Engineer: A phenylalanine on a target helix stands out at this site, flanked by loops bearing aspartates. The target is glutathione S-transferase from Isoptericola, and the binder is a 65-residue minibinder.

Target sequence: MPTIWHLTDPDTWTQAQVRGVFSESTRGASIEQVGFLHGSYADQLALVTSFVYGDVTGPMVALGIDPVLLLARGLEVREEPGDPDDRTHFPHVHGGDLPLDVITKVIPVTVTDGVLGGWALSRGPGD

Starting binder: ALSEEEREEIRRLRREVLRLMHELFQLMLELARKSGGSPPRELYEAYWYAMFSFQKFIEEFEAAQ

Here is the predicted structure of the unmutated complex.
């Protein structure tokens, strides 16, 4: 099962480590507000960056989520549409906030006007 | 084909629209919270649909050039 990636800002990741759970669904909205966490596969992350963070420049963090650990913690991955045309499906994580131990990879990346940098060179085996 | 100057102008305007859409969405979340209810999933879904559709129309225009 492929790693599920989630792009977030460094402050959000720092606060999640202090709190002991990760609660962001996507930019500026919580899992509680949205009903699931927005994820992407490795080859979808650049597209998501351009669409969701198209106005952003700065350092960011790509979080790698292990779907086997998600299932062990009672969370569920659903393949759901992420665009208006229902053509592209993305992994959405349902079931609540993420315990931190399901986040097994933390990759620093850069975003420049919505363009993801440092991604292909930073991915580990199994992506 | 678009000139580089034309492409930069589209990128600049896209960034400004995205920034304003995000600011408006954040305000709408706060206003819904103050009225004693959490924003429903429907509010978020509407924002996501609008933002995604806006960016797709730009992408399709550029691809056609």
């Amino acid at each position: 099962m492929p790693t599920i990636w989630h792009l977030t800002d460094p402050d959000t990741w720092t606060q999640a480590q202090v709190r002991g759970v990760f609660s962001e669904s996507t930019r500026g909205a919580s899992i509680e507000q949205v009903g699931f966490l927005h994820g992407s596969y490795a080859d979808q992350l650049a597209l998501v960056t351009s669409f969701v963070y198209g106005d952003v420049t700065g350092p960011m963090v790509a979080l790698g989520i292990d779907p086997v650990l998600l299932l062990a913690r009672g969370l569920e991955v659903r393949e759901e549409p992420g665009d208006p045309d229902d053509r592209t499906h993305f992994p959405h994580v349902h079931g609540g906030d993420l315990p931190l131990d399901v986040i097994t990879k933390v990759i620093p990346v850069t975003v420049t006007d919505g363009v993801l940098g440092g991604w292909a060179l930073s991915r580990g085996p199994g992506d | 084909a678009l000139s580089e100057e034309e492409r930069e102008e589209i990128r600049r305007l896209r960034r400004e629209v995205l920034r304003l859409m995000h600011e408006l969405f954040q305000l709408m979340l706060e206003l819904a919270r103050k009225s004693g209810g959490s924003p429903p999933r429907e509010l978020y879904e509407a924002y996501w649909y609008a933002m995604f559709s806006f960016q797709k129309f730009i992408e399709e225009f550029e691809a056609a050039q």

How do they meet?

Analyst: Every structure and binding effect here is a prediction, not an experimental result. That phenylalanine, target Phe51, lies against the binder's second helix, while the first helix runs past target Asp55. Each variant is compared with the parent sequence, meaning the best design so far.

Engineer: What happens with binder Arg15 to Trp and Phe25 to Met? Arg15 touches target Asp55 and forms a salt bridge with Asp113, while Phe25 grazes Ala29.

Analyst: Predicted affinity is lower, and no reliable pose emerges. Tryptophan cannot pair with an acidic side chain as arginine does, which may explain it, though Met25 could contribute.

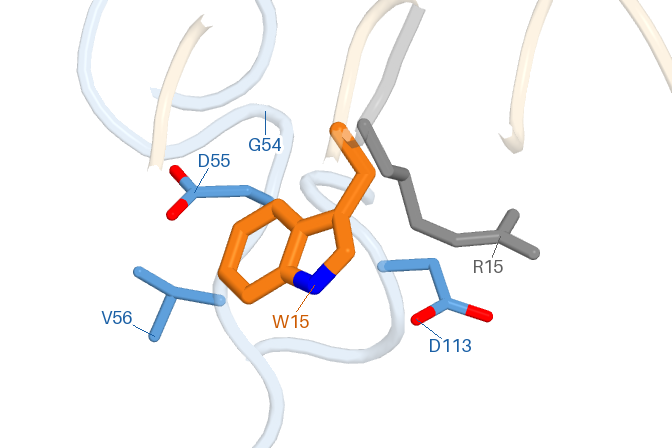
Arg15 to Trp overlaid on the parent pose near target Asp55 and Asp113, with the old side chain gray, the new one orange and target residues blue. In every panel, a dashed line is a polar contact in that particular model; the discussion ignores those that don't recur across predictions.

Engineer: And binder Ile58 to Val, a second-helix position with no stable target contact?

Analyst: The replacement is computed to be unfavorable, leaving the pose uncertain. The contacts don't explain why.

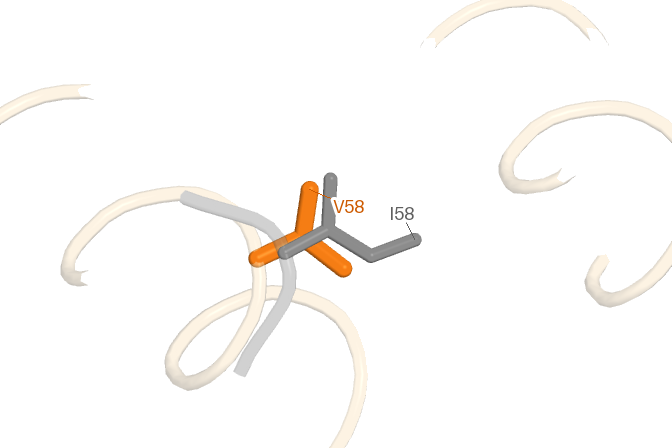
Ile58 to Val, with no target residue near enough to draw.

Engineer: Binder Arg14, in the first helix, just brushes target Ser50 and Gly54. What about Arg14 to Asn?

Analyst: Predicted affinity is much lower, with no dependable binding pose. Asparagine is shorter, uncharged and less suited to a helix, and any of these might matter.

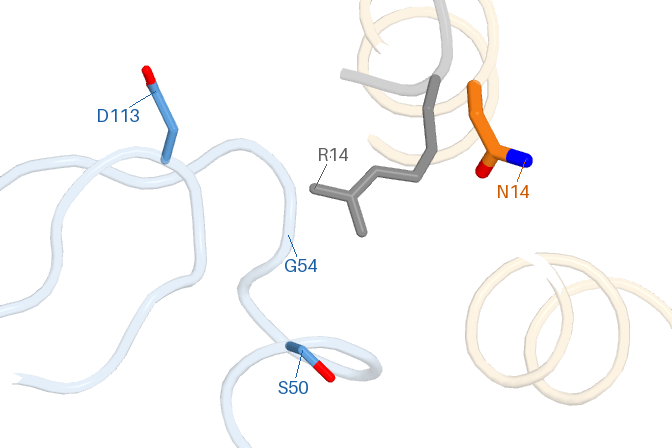
Arg14 to Asn overlaid on the parent pose near target Ser50, Gly54 and Asp113.

Engineer: How about binder Trp48 to Gly with Glu59 to Pro? Trp48 lies against target His38 and Val52 and hydrogen-bonds to the Gly82 backbone. Glu59 touches Phe51.

Analyst: The pair is computed to be strongly unfavorable, and the binder has no clear placement. Glycine removes a large contact surface and proline can disrupt a helix, so either could be responsible.

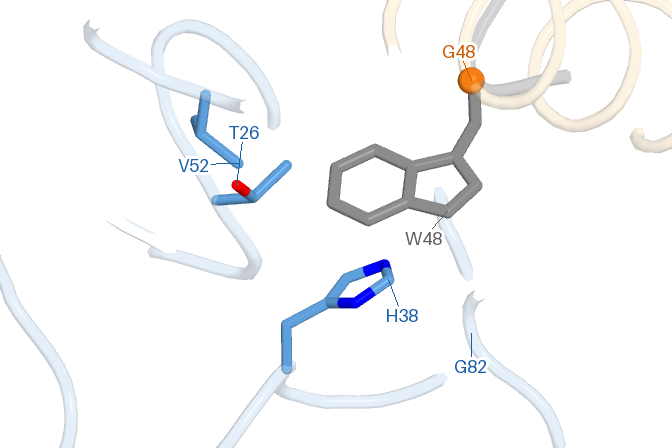
Trp48 to Gly overlaid on the parent pose near target Thr26, His38, Val52 and Gly82.

Engineer: Another variant combines binder Arg15 to Glu, Arg19 to Met and Phe25 to Met. Both arginines touch target Asp55, Arg15 pairs with Asp113, and Phe25 skims Ala29.

Analyst: Its predicted affinity is far lower, without a trustworthy pose. Trading two positive charges for a negative one beside aspartates probably creates repulsion, although no replacement is isolated.

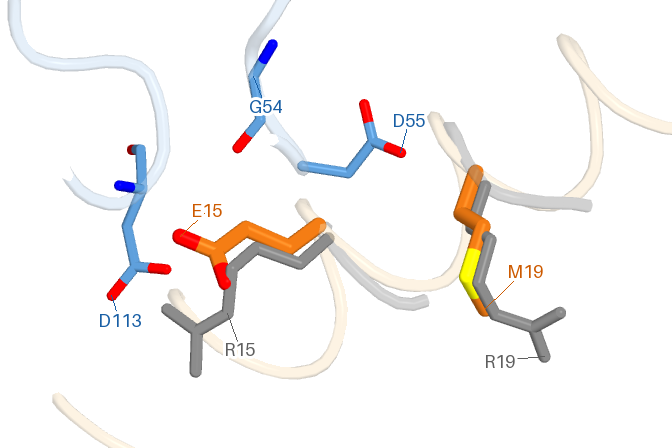
Arg15 to Glu and Arg19 to Met overlaid on the parent pose near target Gly54, Asp55 and Asp113.

Engineer: What does binder Arg14 to Gln do, at that light contact with target Ser50 and Gly54?

Analyst: It is computed to be very unfavorable, with the pose unresolved. Glutamine suits helices well, so the two amides together suggest that arginine's charge or reach matters more than its sparse contacts imply.

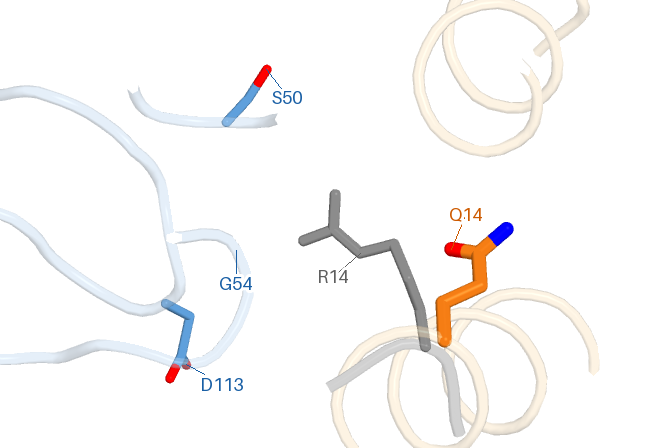
Arg14 to Gln overlaid on the parent pose near target Ser50, Gly54 and Asp113.

Engineer: Consider binder Arg19 to Met with Arg41 to Met. Arg19 touches target Asp55, while Arg41, early in the second helix, rests on Val34 and hydrogen-bonds to its backbone.

Analyst: Predicted affinity is much lower, and no convincing complex appears. Methionine keeps a flexible chain but lacks the charge and hydrogen-bond donors, which may be needed at either position.

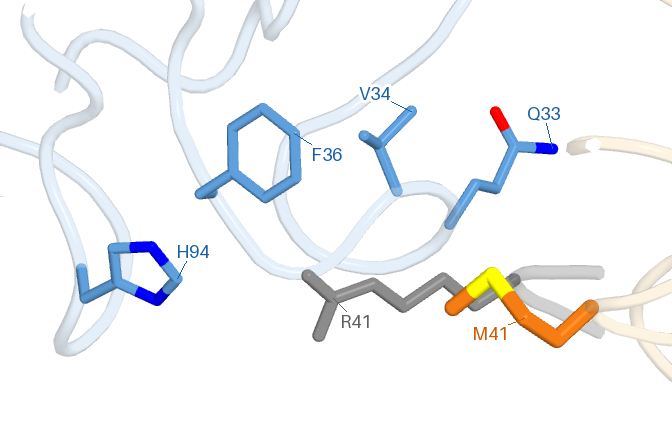
Arg41 to Met overlaid on the parent pose near target Gln33, Val34, Phe36 and His94.

Engineer: What about binder Arg33 to Ala, Gly37 to Pro and Gln55 to Val? Arg33 grazes target Gln33, and Gly37 sits in the connecting loop without a lasting contact. Gln55 touches target Phe51 and hydrogen-bonds to its backbone.

Analyst: Together they are computed to be strongly favorable, and this becomes the parent sequence. Val55 rests on target Phe51, while Ala33 and Pro37 make no persistent contact. Binder Arg41 trades its Val34 contacts for a salt bridge with target Glu80. Binder Leu29 gains Ala29, and Tyr44 gains Phe36 but loses its hydrogen bond to His38. Valine plausibly suits the aromatic ring and proline may stiffen the loop, but the credit belongs to the set.

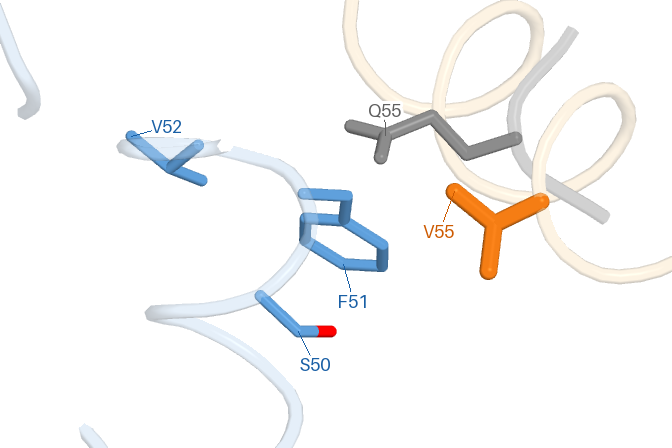
Gln55 to Val beside target Ser50, Phe51 and Val52.

Engineer: In this parent, binder Arg14 hydrogen-bonds to the backbone of target Ser50, and binder Tyr49 covers Gly82, Asp83 and Pro84. What of Arg14 to Tyr with Tyr49 to Ser?

Analyst: The variant has far lower predicted affinity and no settled pose. Losing arginine's charge or reach would fit the earlier replacements at 14, but serine also leaves much less surface against the target loop.

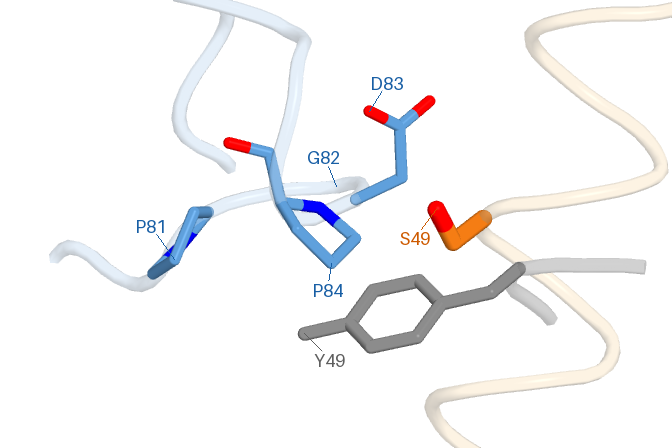
Tyr49 to Ser overlaid on the parent pose near target Pro81, Gly82, Asp83 and Pro84.

Engineer: Binder Tyr47, in the second helix, has no consistent target contact. How does Tyr47 to Trp fare?

Analyst: Predicted affinity is higher, so Trp47 joins the parent sequence. It reaches target Thr26, which binder Trp48 now also touches and Tyr44 hydrogen-bonds to. Binder His22 gains a bond to the Arg27 backbone, while Gln26 loses one to the Gly28 backbone and Arg41 loses its Glu80 salt bridge. The larger ring probably fills space that tyrosine leaves open.

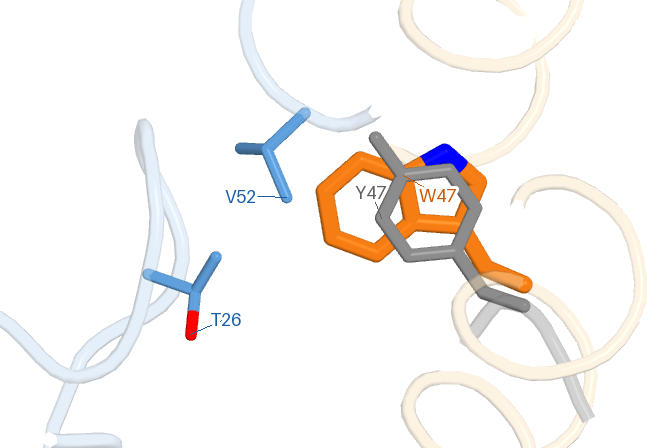
Tyr47 to Trp beside target Thr26 and Val52.

Engineer: And binder Arg41 to Gln with Phe52 to Leu? Arg41 lies on target Val34 and Phe36, and Phe52 on Leu47, Phe51 and Asp83.

Analyst: That combination is computed to be highly unfavorable. Gln41 retains only Phe36, while Leu52 keeps the old partners and adds Gly82. Some packing appears elsewhere, but binder His22 and Tyr44 lose their hydrogen bonds to target Arg27 and Thr26. Leucine may fill the space less well than a flat ring, or the missing charge at 41 may be the cause.

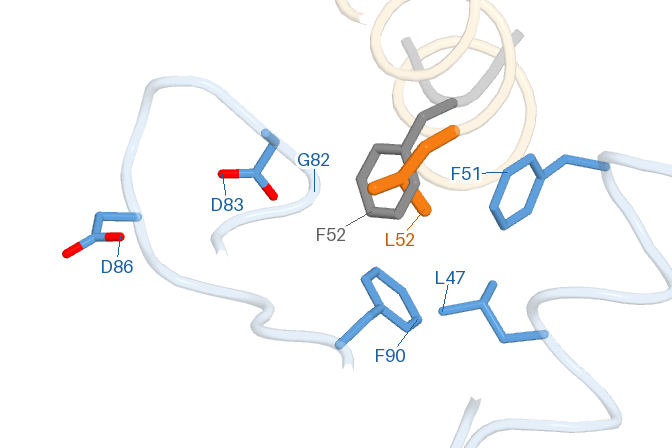
Phe52 to Leu among target Leu47, Phe51, Gly82, Asp83 and Phe90.

Engineer: Suppose binder Leu29 goes to Thr and Phe52 to Tyr. Leu29 rests on target Ala29, and Phe52 on Leu47, Phe51 and Asp83.

Analyst: Predicted affinity is much lower. Tyr52 adds target Gly82, Phe90 and a hydrogen bond to Thr88, but Thr29 only skims Gly28 and Gln33. The salt bridge from binder Arg15 to Asp113 disappears, as does the His22 bond to Arg27. The added hydroxyl or the reduced packing at 29 may shift the binder, so new local contacts need not mean a better interface.

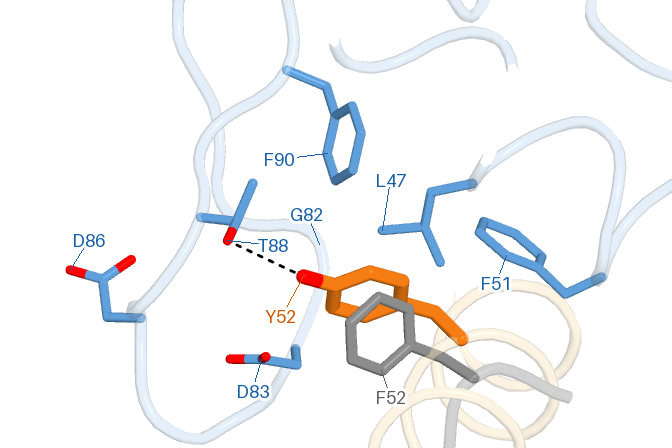
Phe52 to Tyr among target Leu47, Phe51, Gly82, Thr88 and Phe90.

Engineer: What about binder Pro40 to Gly with Met51 to Ala? Pro40, in the loop, touches target Gln33, and Met51 lies on target Phe51 and Val52.

Analyst: The pair is computed to be favorable and is carried into the parent sequence. Gly40 forms a backbone-to-backbone hydrogen bond with Gln33, and Ala51 still touches Phe51. Binder Trp47 now reaches target Val52, and Arg41 regains Glu80. Glycine offers flexibility and a backbone NH that proline lacks, while alanine may make room for Trp47. Their contributions cannot be separated.

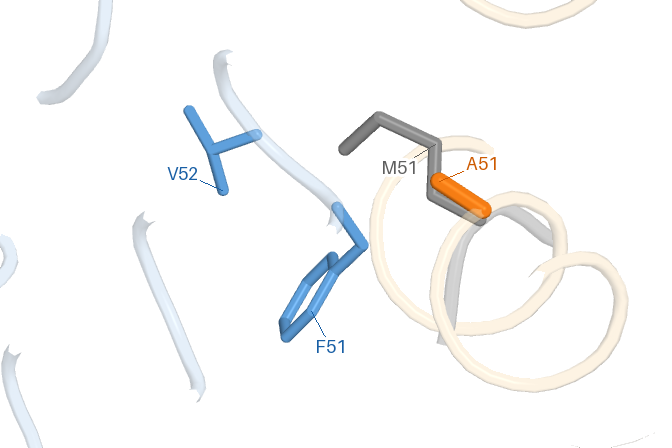
Met51 to Ala beside target Phe51 and Val52.

Engineer: Take binder Leu43 to Val, Tyr44 to Met and Trp48 to Phe. Leu43 has no regular contact. Tyr44 hydrogen-bonds to target Thr26 and His38 and touches Val34 and Phe36. Trp48 sits among His38, Val48, Phe51, Val52 and Phe90, bonding to the Gly82 backbone.

Analyst: Predicted affinity is far lower, and the pose becomes unreliable. The tyrosine hydroxyl and tryptophan ring NH both go, so lost hydrogen bonds and reduced packing are plausible causes.

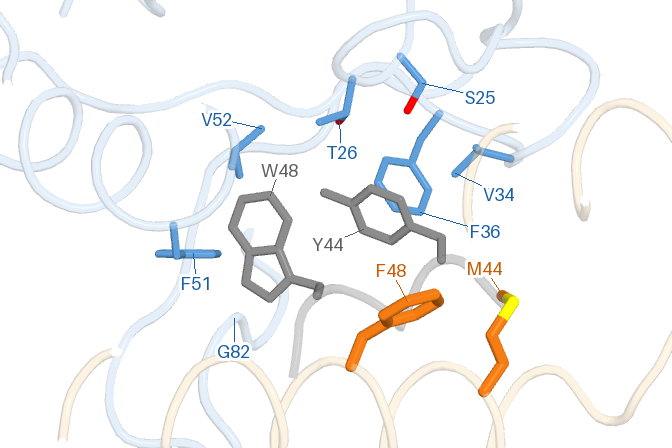
Trp48 to Phe and Tyr44 to Met overlaid on the parent pose near target Thr26, Val34, Phe36, Phe51, Val52 and Gly82.

Engineer: How about binder Glu42 to Arg, Tyr44 to Met and Phe52 to Arg? Glu42 has no steady partner, Tyr44 bonds to target Thr26 and His38, and Phe52 touches Leu47, Phe51, Asp83 and Pro84.

Analyst: These are computed to be strongly unfavorable, with no credible pose. Despite nearby Asp83, the surroundings of binder position 52 are largely nonpolar and probably suit arginine poorly. The loss of Tyr44 could also account for it.

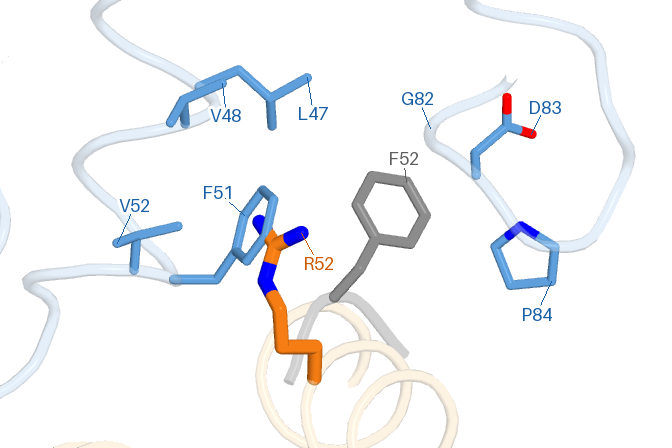
Phe52 to Arg overlaid on the parent pose near target Leu47, Phe51, Asp83 and Pro84.

Engineer: And if Tyr44 to Met and Phe52 to Arg, at those same contacts, come with binder Gln26 to Leu? Gln26 lightly touches target Arg27, Gly28 and Ala29.

Analyst: Again predicted affinity is much lower and the placement uncertain. That points toward the two shared replacements without distinguishing between them.

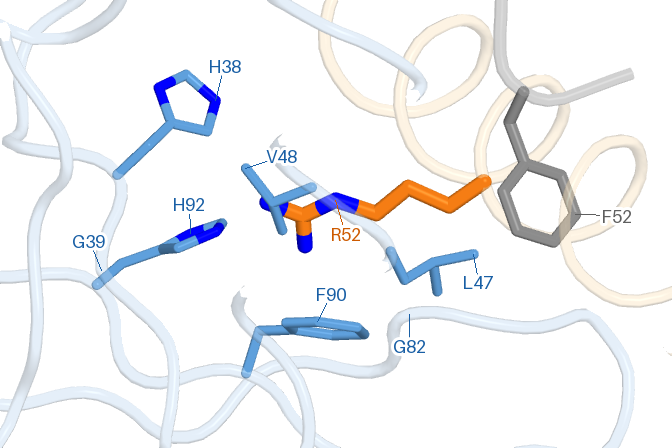
Phe52 to Arg with target His38, Leu47, Val48, Gly82, Phe90 and His92.

Engineer: What of binder Leu18 to Ser, Arg41 to Asn and Ala51 to Ile? Leu18 touches target Gly54, and Ala51 touches Phe51. Arg41 rests on Phe36 and pairs with Glu80, near the like-charged Arg78.

Analyst: The variant is computed to be very unfavorable and has no well-defined pose. Serine offers less packing, asparagine cannot form the salt bridge, and isoleucine may crowd binder Trp47. Any of them could contribute.

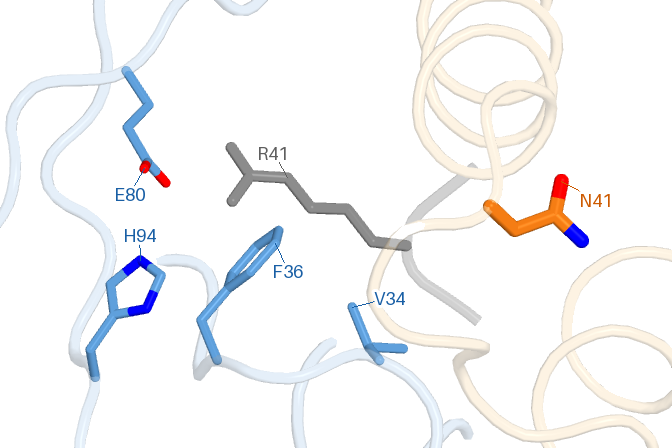
Arg41 to Asn overlaid on the parent pose near target Val34, Phe36, Glu80 and His94.

Engineer: Which design comes out best overall?

Analyst: The one carrying Arg33 to Ala, Gly37 to Pro, Pro40 to Gly, Tyr47 to Trp, Met51 to Ala and Gln55 to Val. Its predicted affinity is far higher than the starting binder's, and its interface is modelled with confidence.

Final binder: ALSEEEREEIRRLRREVLRLMHELFQLMLELAAKSGPSPGRELYEAWWYAAFSFVKFIEEFEAAQ

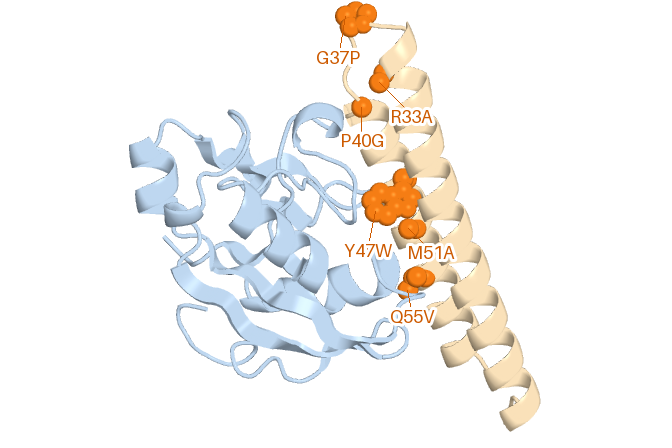
The whole final complex, with the target pale blue, the binder pale orange and side chains that differ from the start as orange spheres.

Engineer: So what does this target want from a binder?

Analyst: The predictions favor an aromatic second helix: Tyr44 bonding to target Thr26 and His38, Trp47 reaching Thr26 and Val52, Trp48 bonding to the Gly82 backbone, and Tyr49 and Phe52 against the loop around Asp83. Small nonpolar side chains at binder positions 51 and 55 suit target Phe51, and Gly40 lets the loop pair with target Gln33. Arginines are favored at binder 14 near target Ser50, at 15 and 19 by the Asp55 and Asp113 patch, and at 41 near Glu80.

They argue against removing those charges, shrinking the aromatics, putting polar groups at binder position 52 or trimming Ile58. Apart from Arg14, Trp47 and Ile58, these preferences rest on combined replacements, so they are less certain position by position.